Mutating a minibinder against a Micrococcales antitoxin domain

The binder covers a mostly helical surface of the target, where hydrophobic side chains lie between charged ones, beside a loop carrying glycines, a proline and a tryptophan. The target is an antitoxin Xre/MbcA/ParS-like toxin-binding domain-containing protein from Micrococcales. All structures and outcomes here are computed predictions, and binding has not been measured.

Target sequence: MTLSIREITRRLNAGLGPTLVAGLAGAKDARISREWSKHDGPVPGPAEAKQLAFAYEQWRRVVEVEGEQVARLWFTGGNPWLGDYAPVTAIREDRFKQVNAAAQALIDDANHR

Starting binder, 63 residues: MSEPLRVRFRLVGERDGQPYYLPRVLIADGPLTEEQYDEVNARTWLHSQAVRREWLAERRRRA

The predicted pose of the binder on its target:
């Protein structure tokens, strides 16, 4: 079953808060992340949809091993795999490969315990 | 009255000599506020930098 981009956005808003979700998608209007989640709201463009879908996949991966509080801290904390930028910033800049590697490093650590 | 946040740091790994820690908040009165998330992230970064600084100083003494 494939989640709609609206449901993905709704779940991200619940976990990260709509301000961070708008930010990771590069939006100038912080309200847009709430509007994207609405049944009758605007649809994100292709670039933003890729950012949102990618962010959700990493959110799920990190929540699975660390829980939601630590996952939110992970998304906003400086990360050496990302040149000390936060994952939210790296996603905004479309650095998906690097963020995926950062998340995998965390998952690999959790799996060795 | 609220208690100061109690945070524990767990080493996840390192990249290019920079250690990477994740925080765990041990004592909080309910969900963290945005300011508290920022505080925890700042403290985690400072912890990482202090560990890196000590590691570099130790390498200098052995060189």

The binder's first two strands lie across target Val70, Trp74, Pro80, Trp81 and Leu106, while its helix meets target Arg72, Leu73 and Thr76. Each mutant is made from the best design so far and compared with it, and all mutations are in the binder.

1. Q: What do p.Glu14Arg in the first strand and p.Glu34Asp in the helix do together? A: The mutant comes out ahead in the prediction, and both mutations are kept. Glu34 only grazes target Arg72, whereas the shorter Asp34 forms a salt bridge with it. Position 14 brushes target Trp81 before and after. The new charge pair is a plausible reason for the gain, although this mutant cannot separate the two changes.

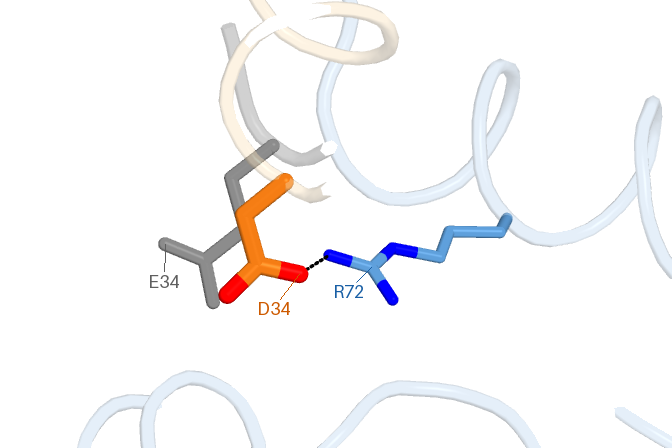
The p.Glu34Asp mutation beside target Arg72, with the old side chain gray, the new one orange and the target residue blue. The close-ups each come from a single predicted structure, whose polar contacts are dashed; the text goes by what most predictions agree on, which may be fewer bonds.

2. Q: How does p.Leu22Tyr in the second strand fare? A: It ranks far worse, so Leu22 stays. The leucine nestles against target Glu66, Val70, Trp74 and Leu106, and with tyrosine the binder has no reliable placement. This largely hydrophobic pocket probably lacks room for a ring tipped with a hydroxyl.

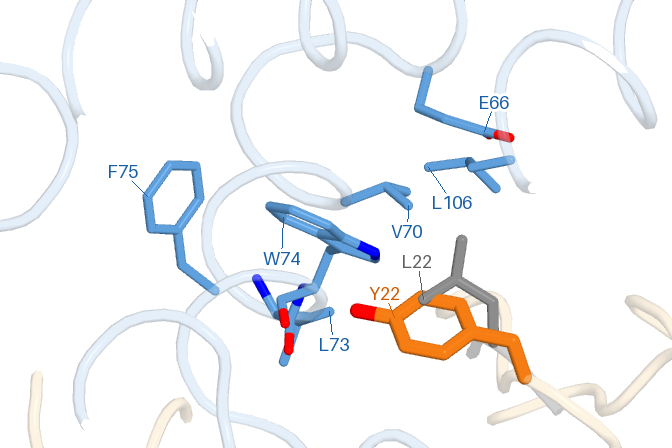
The p.Leu22Tyr mutant laid onto the earlier pose, among target Glu66, Val70, Trp74 and Leu106.

3. Q: What follows from p.Asp34His and p.Asn41Tyr, both in the helix? A: The pair is computed to be highly unfavorable and is dropped. His34 loses the salt bridge to target Arg72, and Tyr41 trades a hydrogen bond to target Thr76 for packing against target Leu73. Binder Val25 and Tyr37 also part from target Gln69, and binder Val40 from target Leu73. The added bulk seems a poor exchange for the polar links.

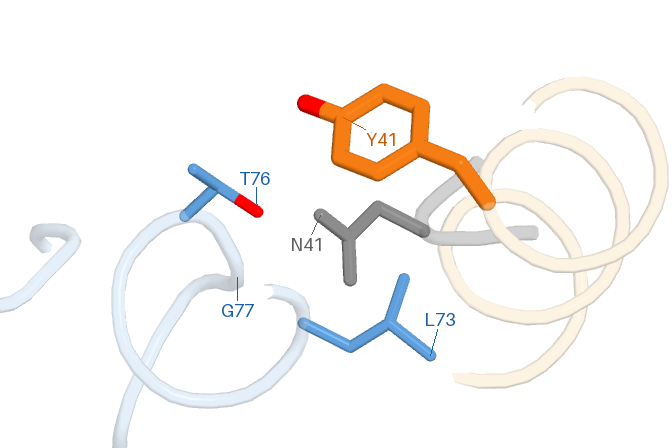
The p.Asn41Tyr mutation with target Leu73, Thr76 and Gly77.

4. Q: What happens with p.Tyr20Glu in the second strand and p.Val40Ala in the helix? A: They are predicted to destabilize the complex severely, and neither is kept. Tyr20 lies against target Trp74, Asn79, Pro80 and Trp81, and Val40 against target Leu73, but the mutant's position is uncertain. Putting a charge among these rings could be costly, as could trimming the valine.

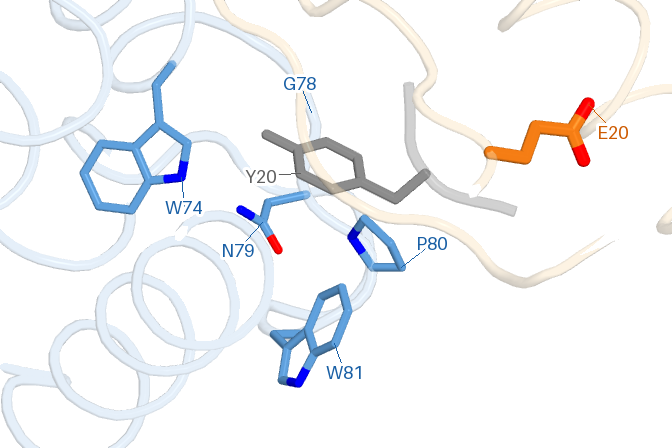
The p.Tyr20Glu change on the earlier pose, with target Trp74, Asn79, Pro80 and Trp81.

5. Q: Where do p.Val25Trp in the second strand and p.Tyr37Gln in the helix leave the design? A: It falls far behind in the prediction, and both are discarded. Val25 touches target Gln69, and Tyr37 spans target Gln69, Arg72 and Leu73. No dependable complex emerges afterward, perhaps because tryptophan crowds its site, or because glutamine cannot replace a broad ring.

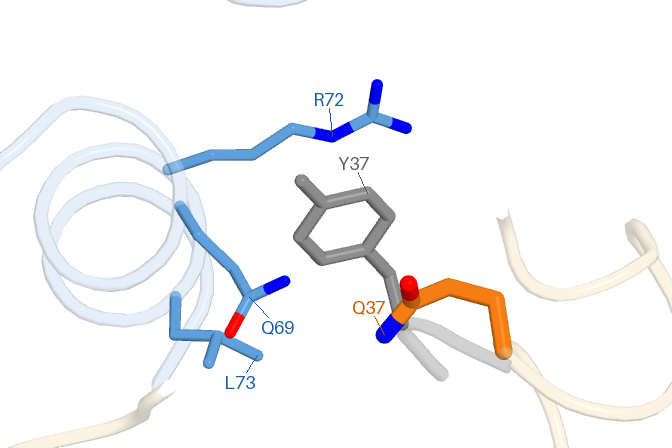
The p.Tyr37Gln change on the earlier pose, near target Gln69, Arg72 and Leu73.

6. Q: What is the effect of p.Phe9Tyr and p.Arg15Tyr in the first strand? A: This mutant ranks far better and becomes the best design so far. Position 9 makes no lasting target contact in either form, and both Arg15 and Tyr15 rest on target Pro80 and Trp81. Aromatic rings generally pair well with proline and tryptophan, which may help here. Still, the partners are unchanged, and neither mutation can be credited alone.

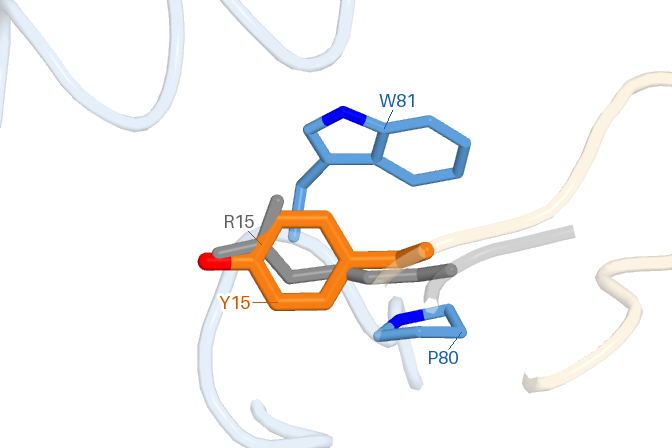
The p.Arg15Tyr mutation beside target Pro80 and Trp81.

7. Q: How does the first strand respond to p.Gly13Ile? A: The mutation is predicted to be very damaging, so glycine remains. Gly13 only skims target Trp81, yet with isoleucine the binder cannot be placed with confidence. A branched side chain may crowd the site or disturb a backbone shape that glycine allows.

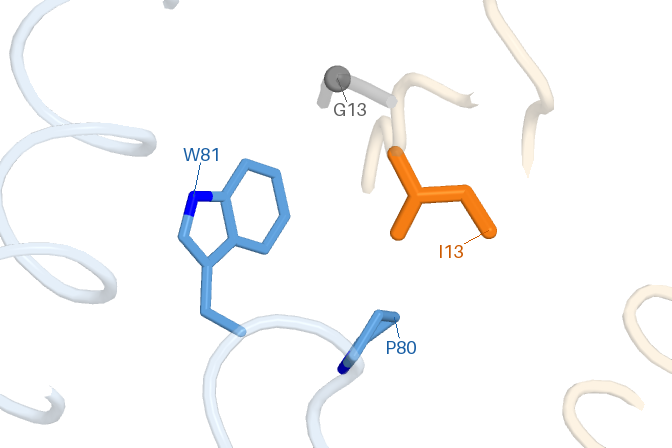
The p.Gly13Ile mutant laid onto the earlier pose, near target Pro80 and Trp81.

8. Q: What comes of p.Tyr15Leu in the first strand with p.Tyr37Asp in the helix? A: The combination ranks far worse and is set aside. It removes one ring from target Pro80 and Trp81 and another from target Gln69, Arg72 and Leu73, leaving no trustworthy pose. Lost packing at either site, or both, could be responsible.

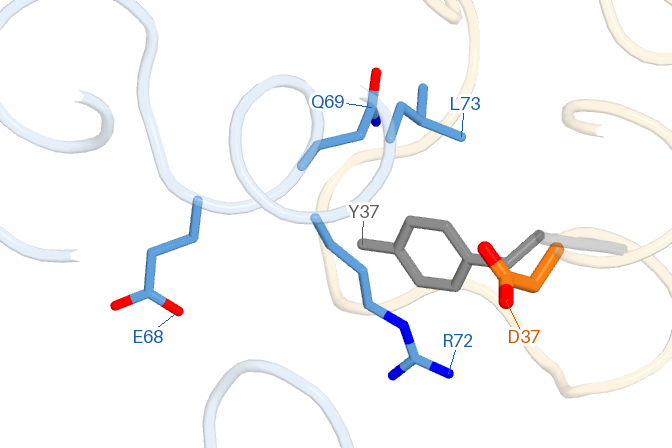
The p.Tyr37Asp change on the earlier pose, with target Glu68, Gln69, Arg72 and Leu73.

9. Q: What does p.Asp34Gly do in the helix? A: It comes out behind in the prediction, and Asp34 is retained. The salt bridge to target Arg72 dwindles to a glancing contact. This single change suggests that the charge pair is useful, though glycine may also loosen the helix.

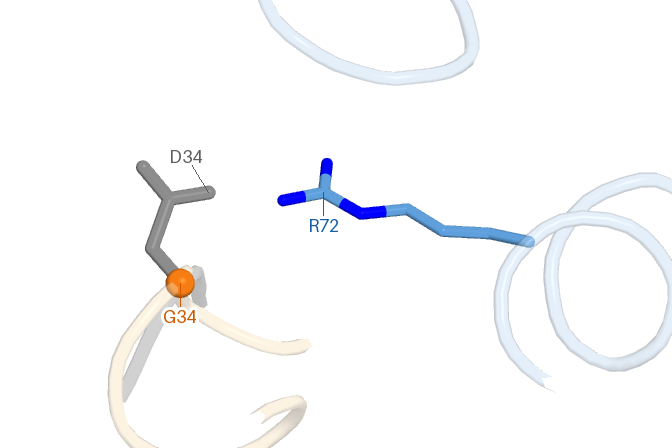
The p.Asp34Gly mutation beside target Arg72.

10. Q: How does p.Ala28Pro, in the loop after the second strand, compare? A: It is computed to be favorable and is carried forward. Neither residue holds a steady contact with the target. Elsewhere, the backbone of binder Gly30 gains a hydrogen bond to target Gln69, while binder Trp45 gains one to the backbone of target Thr76 and settles against target Gly77. Proline may act indirectly, stiffening the loop in a suitable shape.

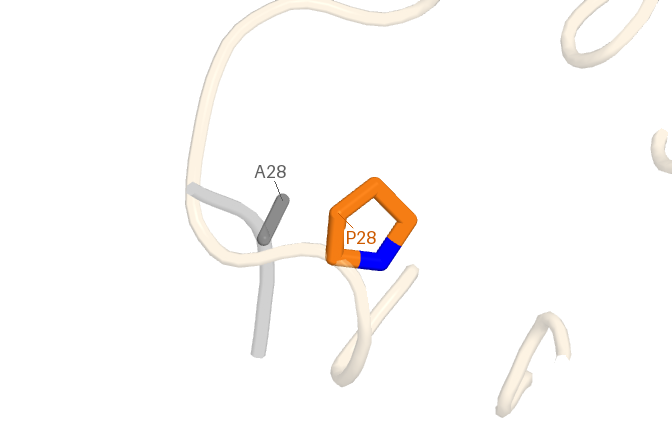
The p.Ala28Pro mutation, with no target residue near enough to draw.

11. Q: What results from p.Arg14Ile in the first strand? A: The prediction puts it far behind, so Arg14 stays. The arginine has only a marginal contact with target Trp81, but the isoleucine mutant finds no convincing position. The contacts do not explain so large an effect.

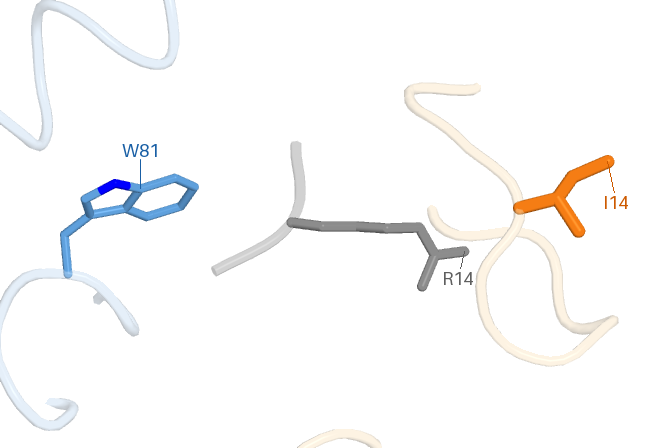
The p.Arg14Ile mutant laid onto the earlier pose, near target Trp81.

12. Q: How do p.Val12Glu and p.Tyr15Arg, both in the first strand, fare? A: They are predicted to destabilize the complex greatly and are not kept. Val12 sits against target Leu106, and Tyr15 against target Pro80 and Trp81, whereas the mutant's placement is unresolved. Earlier designs dock with Arg15, so a charge facing the target's leucine is the likelier culprit, although it is not tested alone.

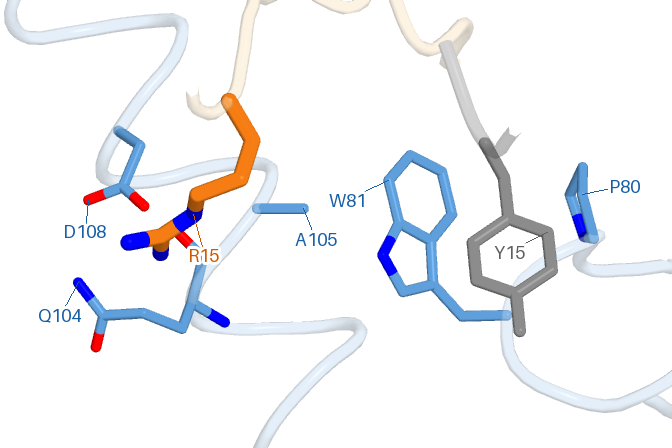
The p.Tyr15Arg change on the earlier pose, with target Pro80, Trp81 and nearby residues.

13. Q: What does p.Tyr37Glu in the helix bring? A: It is computed to be strongly unfavorable, and Tyr37 remains. Glutamate still touches target Arg72 and even forms a salt bridge with it, but gives up target Gln69 and Leu73. Binder Trp45 loses its hold on target Thr76, Gly77 and Gly78, while binder Arg10 comes against target Arg113. The ring's broad packing appears to be worth more than an extra charge pair.

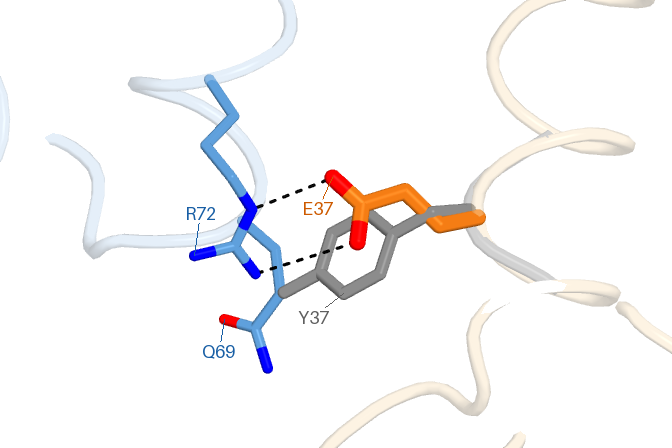
The p.Tyr37Glu mutation near target Gln69 and Arg72, with the old binder laid onto the new pose.

14. Q: What if the second strand carries p.Tyr20Ser and p.Leu22Phe? A: The mutant ranks far worse and is dropped. Tyr20 lies among target Trp74, Pro80 and Trp81 and hydrogen-bonds to target Asn79, while Leu22 fills the pocket by target Val70 and Leu106. With both replaced, no clear pose is found. Serine probably leaves a gap, and phenylalanine, like tyrosine at position 22, may fit poorly.

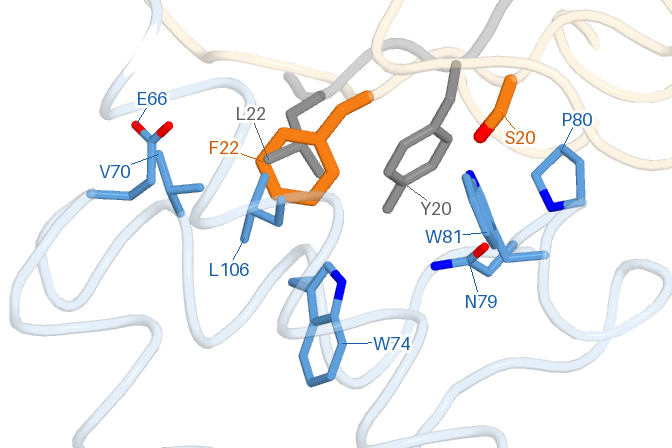
The p.Leu22Phe and p.Tyr20Ser mutations with target Val70, Trp74, Asn79, Pro80, Trp81 and Leu106.

15. Q: What is the outcome of p.Gly30Thr in the loop and p.Trp45Lys in the helix? A: Together they are predicted to be highly damaging, and neither is adopted. Thr30 loses the backbone hydrogen bond to target Gln69, and Lys45 keeps none of tryptophan's contacts with target Thr76, Gly77 and Gly78. The salt bridge from binder Arg52 to target Asp84 also goes. New packing of binder Arg10 against target Arg113, and binder Val25 against target Gln69, apparently cannot compensate.

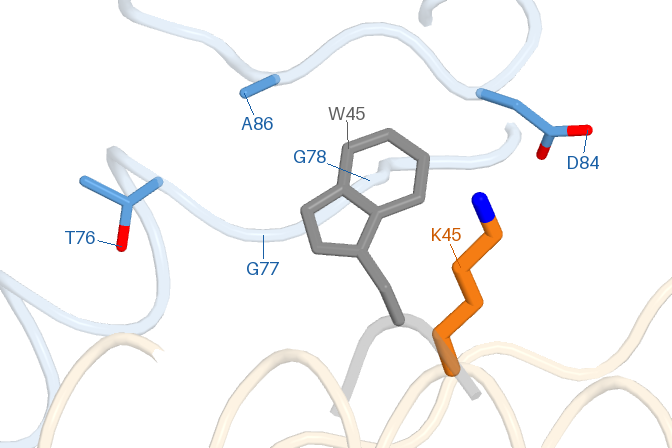
The p.Trp45Lys mutation with target Thr76, Gly77, Gly78, Asp84 and Ala86.

16. Q: How does p.Tyr15Asp in the first strand rank? A: It ranks far worse, so Tyr15 is retained. Aspartate lets go of target Pro80 and Trp81, the binder shifts, and its Tyr20 separates from target Trp74, Asn79 and Trp81. A short, charged side chain seems unable to cover these rings as tyrosine or the long stem of arginine can.

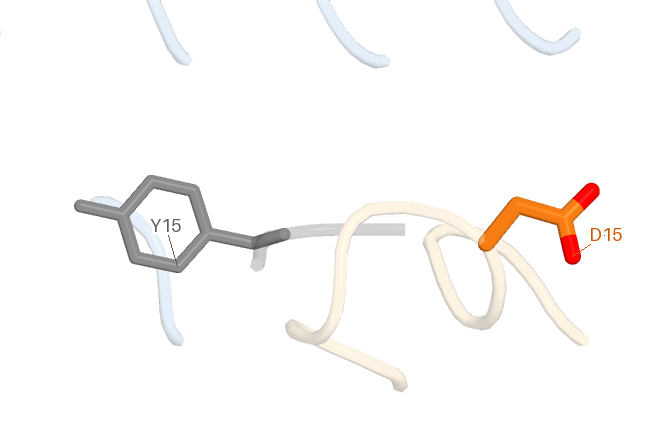
The p.Tyr15Asp mutation, with the old binder laid onto the new pose and no target residue near enough to draw.

17. Q: What do p.Arg10Lys in the first strand and p.Tyr37Leu in the helix produce? A: The mutant comes out far behind in the prediction and is discarded. Position 10 exchanges its salt bridge with target Glu66 for packing against target Val70. The binder shifts, so that Leu37 keeps target Arg72 but meets target Gly15, Leu16 and Gly17 instead of Gln69 and Leu73. Binder Arg24 and Asp38 find new partners, while binder Gln18 leaves target Pro80 and binder Tyr20 leaves target Trp74 and Trp81. Either mutation could drive the move.

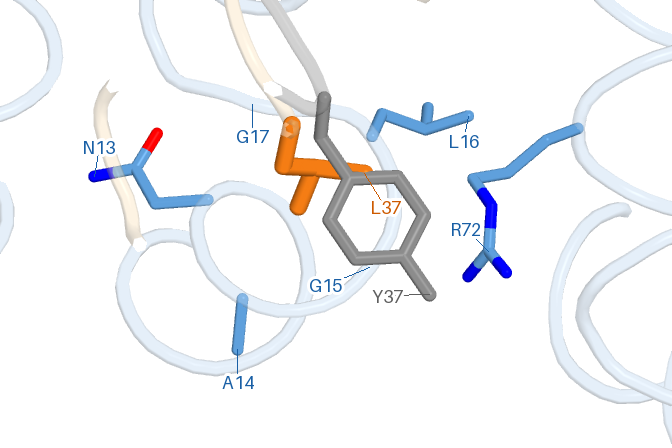
The p.Tyr37Leu mutation near target Gly15, Leu16, Gly17 and Arg72, with the old binder laid onto the new pose.

The best design overall is mutant 10, which carries p.Phe9Tyr, p.Glu14Arg, p.Arg15Tyr, p.Ala28Pro and p.Glu34Asp. It ranks far better than the start, and its interface is predicted with confidence.

Final sequence: MSEPLRVRYRLVGRYDGQPYYLPRVLIPDGPLTDEQYDEVNARTWLHSQAVRREWLAERRRRA

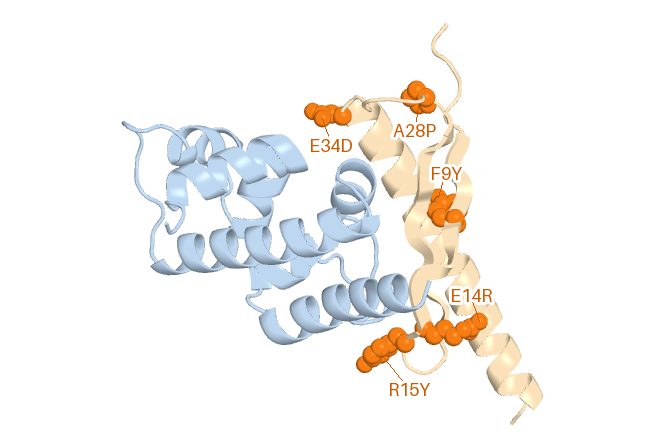
The whole final complex, with the target pale blue, the binder pale orange and the side chains that differ from the start as orange spheres.

Against this target, the predictions favor a binder with aromatic and aliphatic packing flanked by polar links. On the binder's strands, they favor tyrosines at 15 and 20 over target Pro80 and Trp81, leucine at 22 by target Val70 and Trp74, and valine at 12 against target Leu106. On its helix, they favor tyrosine at 37 across target Gln69, Arg72 and Leu73, and aspartate at 34 paired with target Arg72. Binder Val40 covers target Leu73, binder Asn41 and Trp45 hydrogen-bond to target Thr76, and binder Arg10 and Arg52 pair with target Glu66 and Asp84, respectively. The binder's Gly13, Arg14 and Pro28 are also preferred, despite little or no direct contact.

The predictions disfavor acidic residues in place of the interface tyrosines, a ring at 22, isoleucine at 13 or 14, and glycine at 34. Among the contact positions, the evidence is firmest for 15, 22, 34 and 37, each of which is mutated alone; the rest depends on paired mutations or modelled contacts. At position 37, even a new salt bridge is predicted to be a poor trade for a well-seated ring.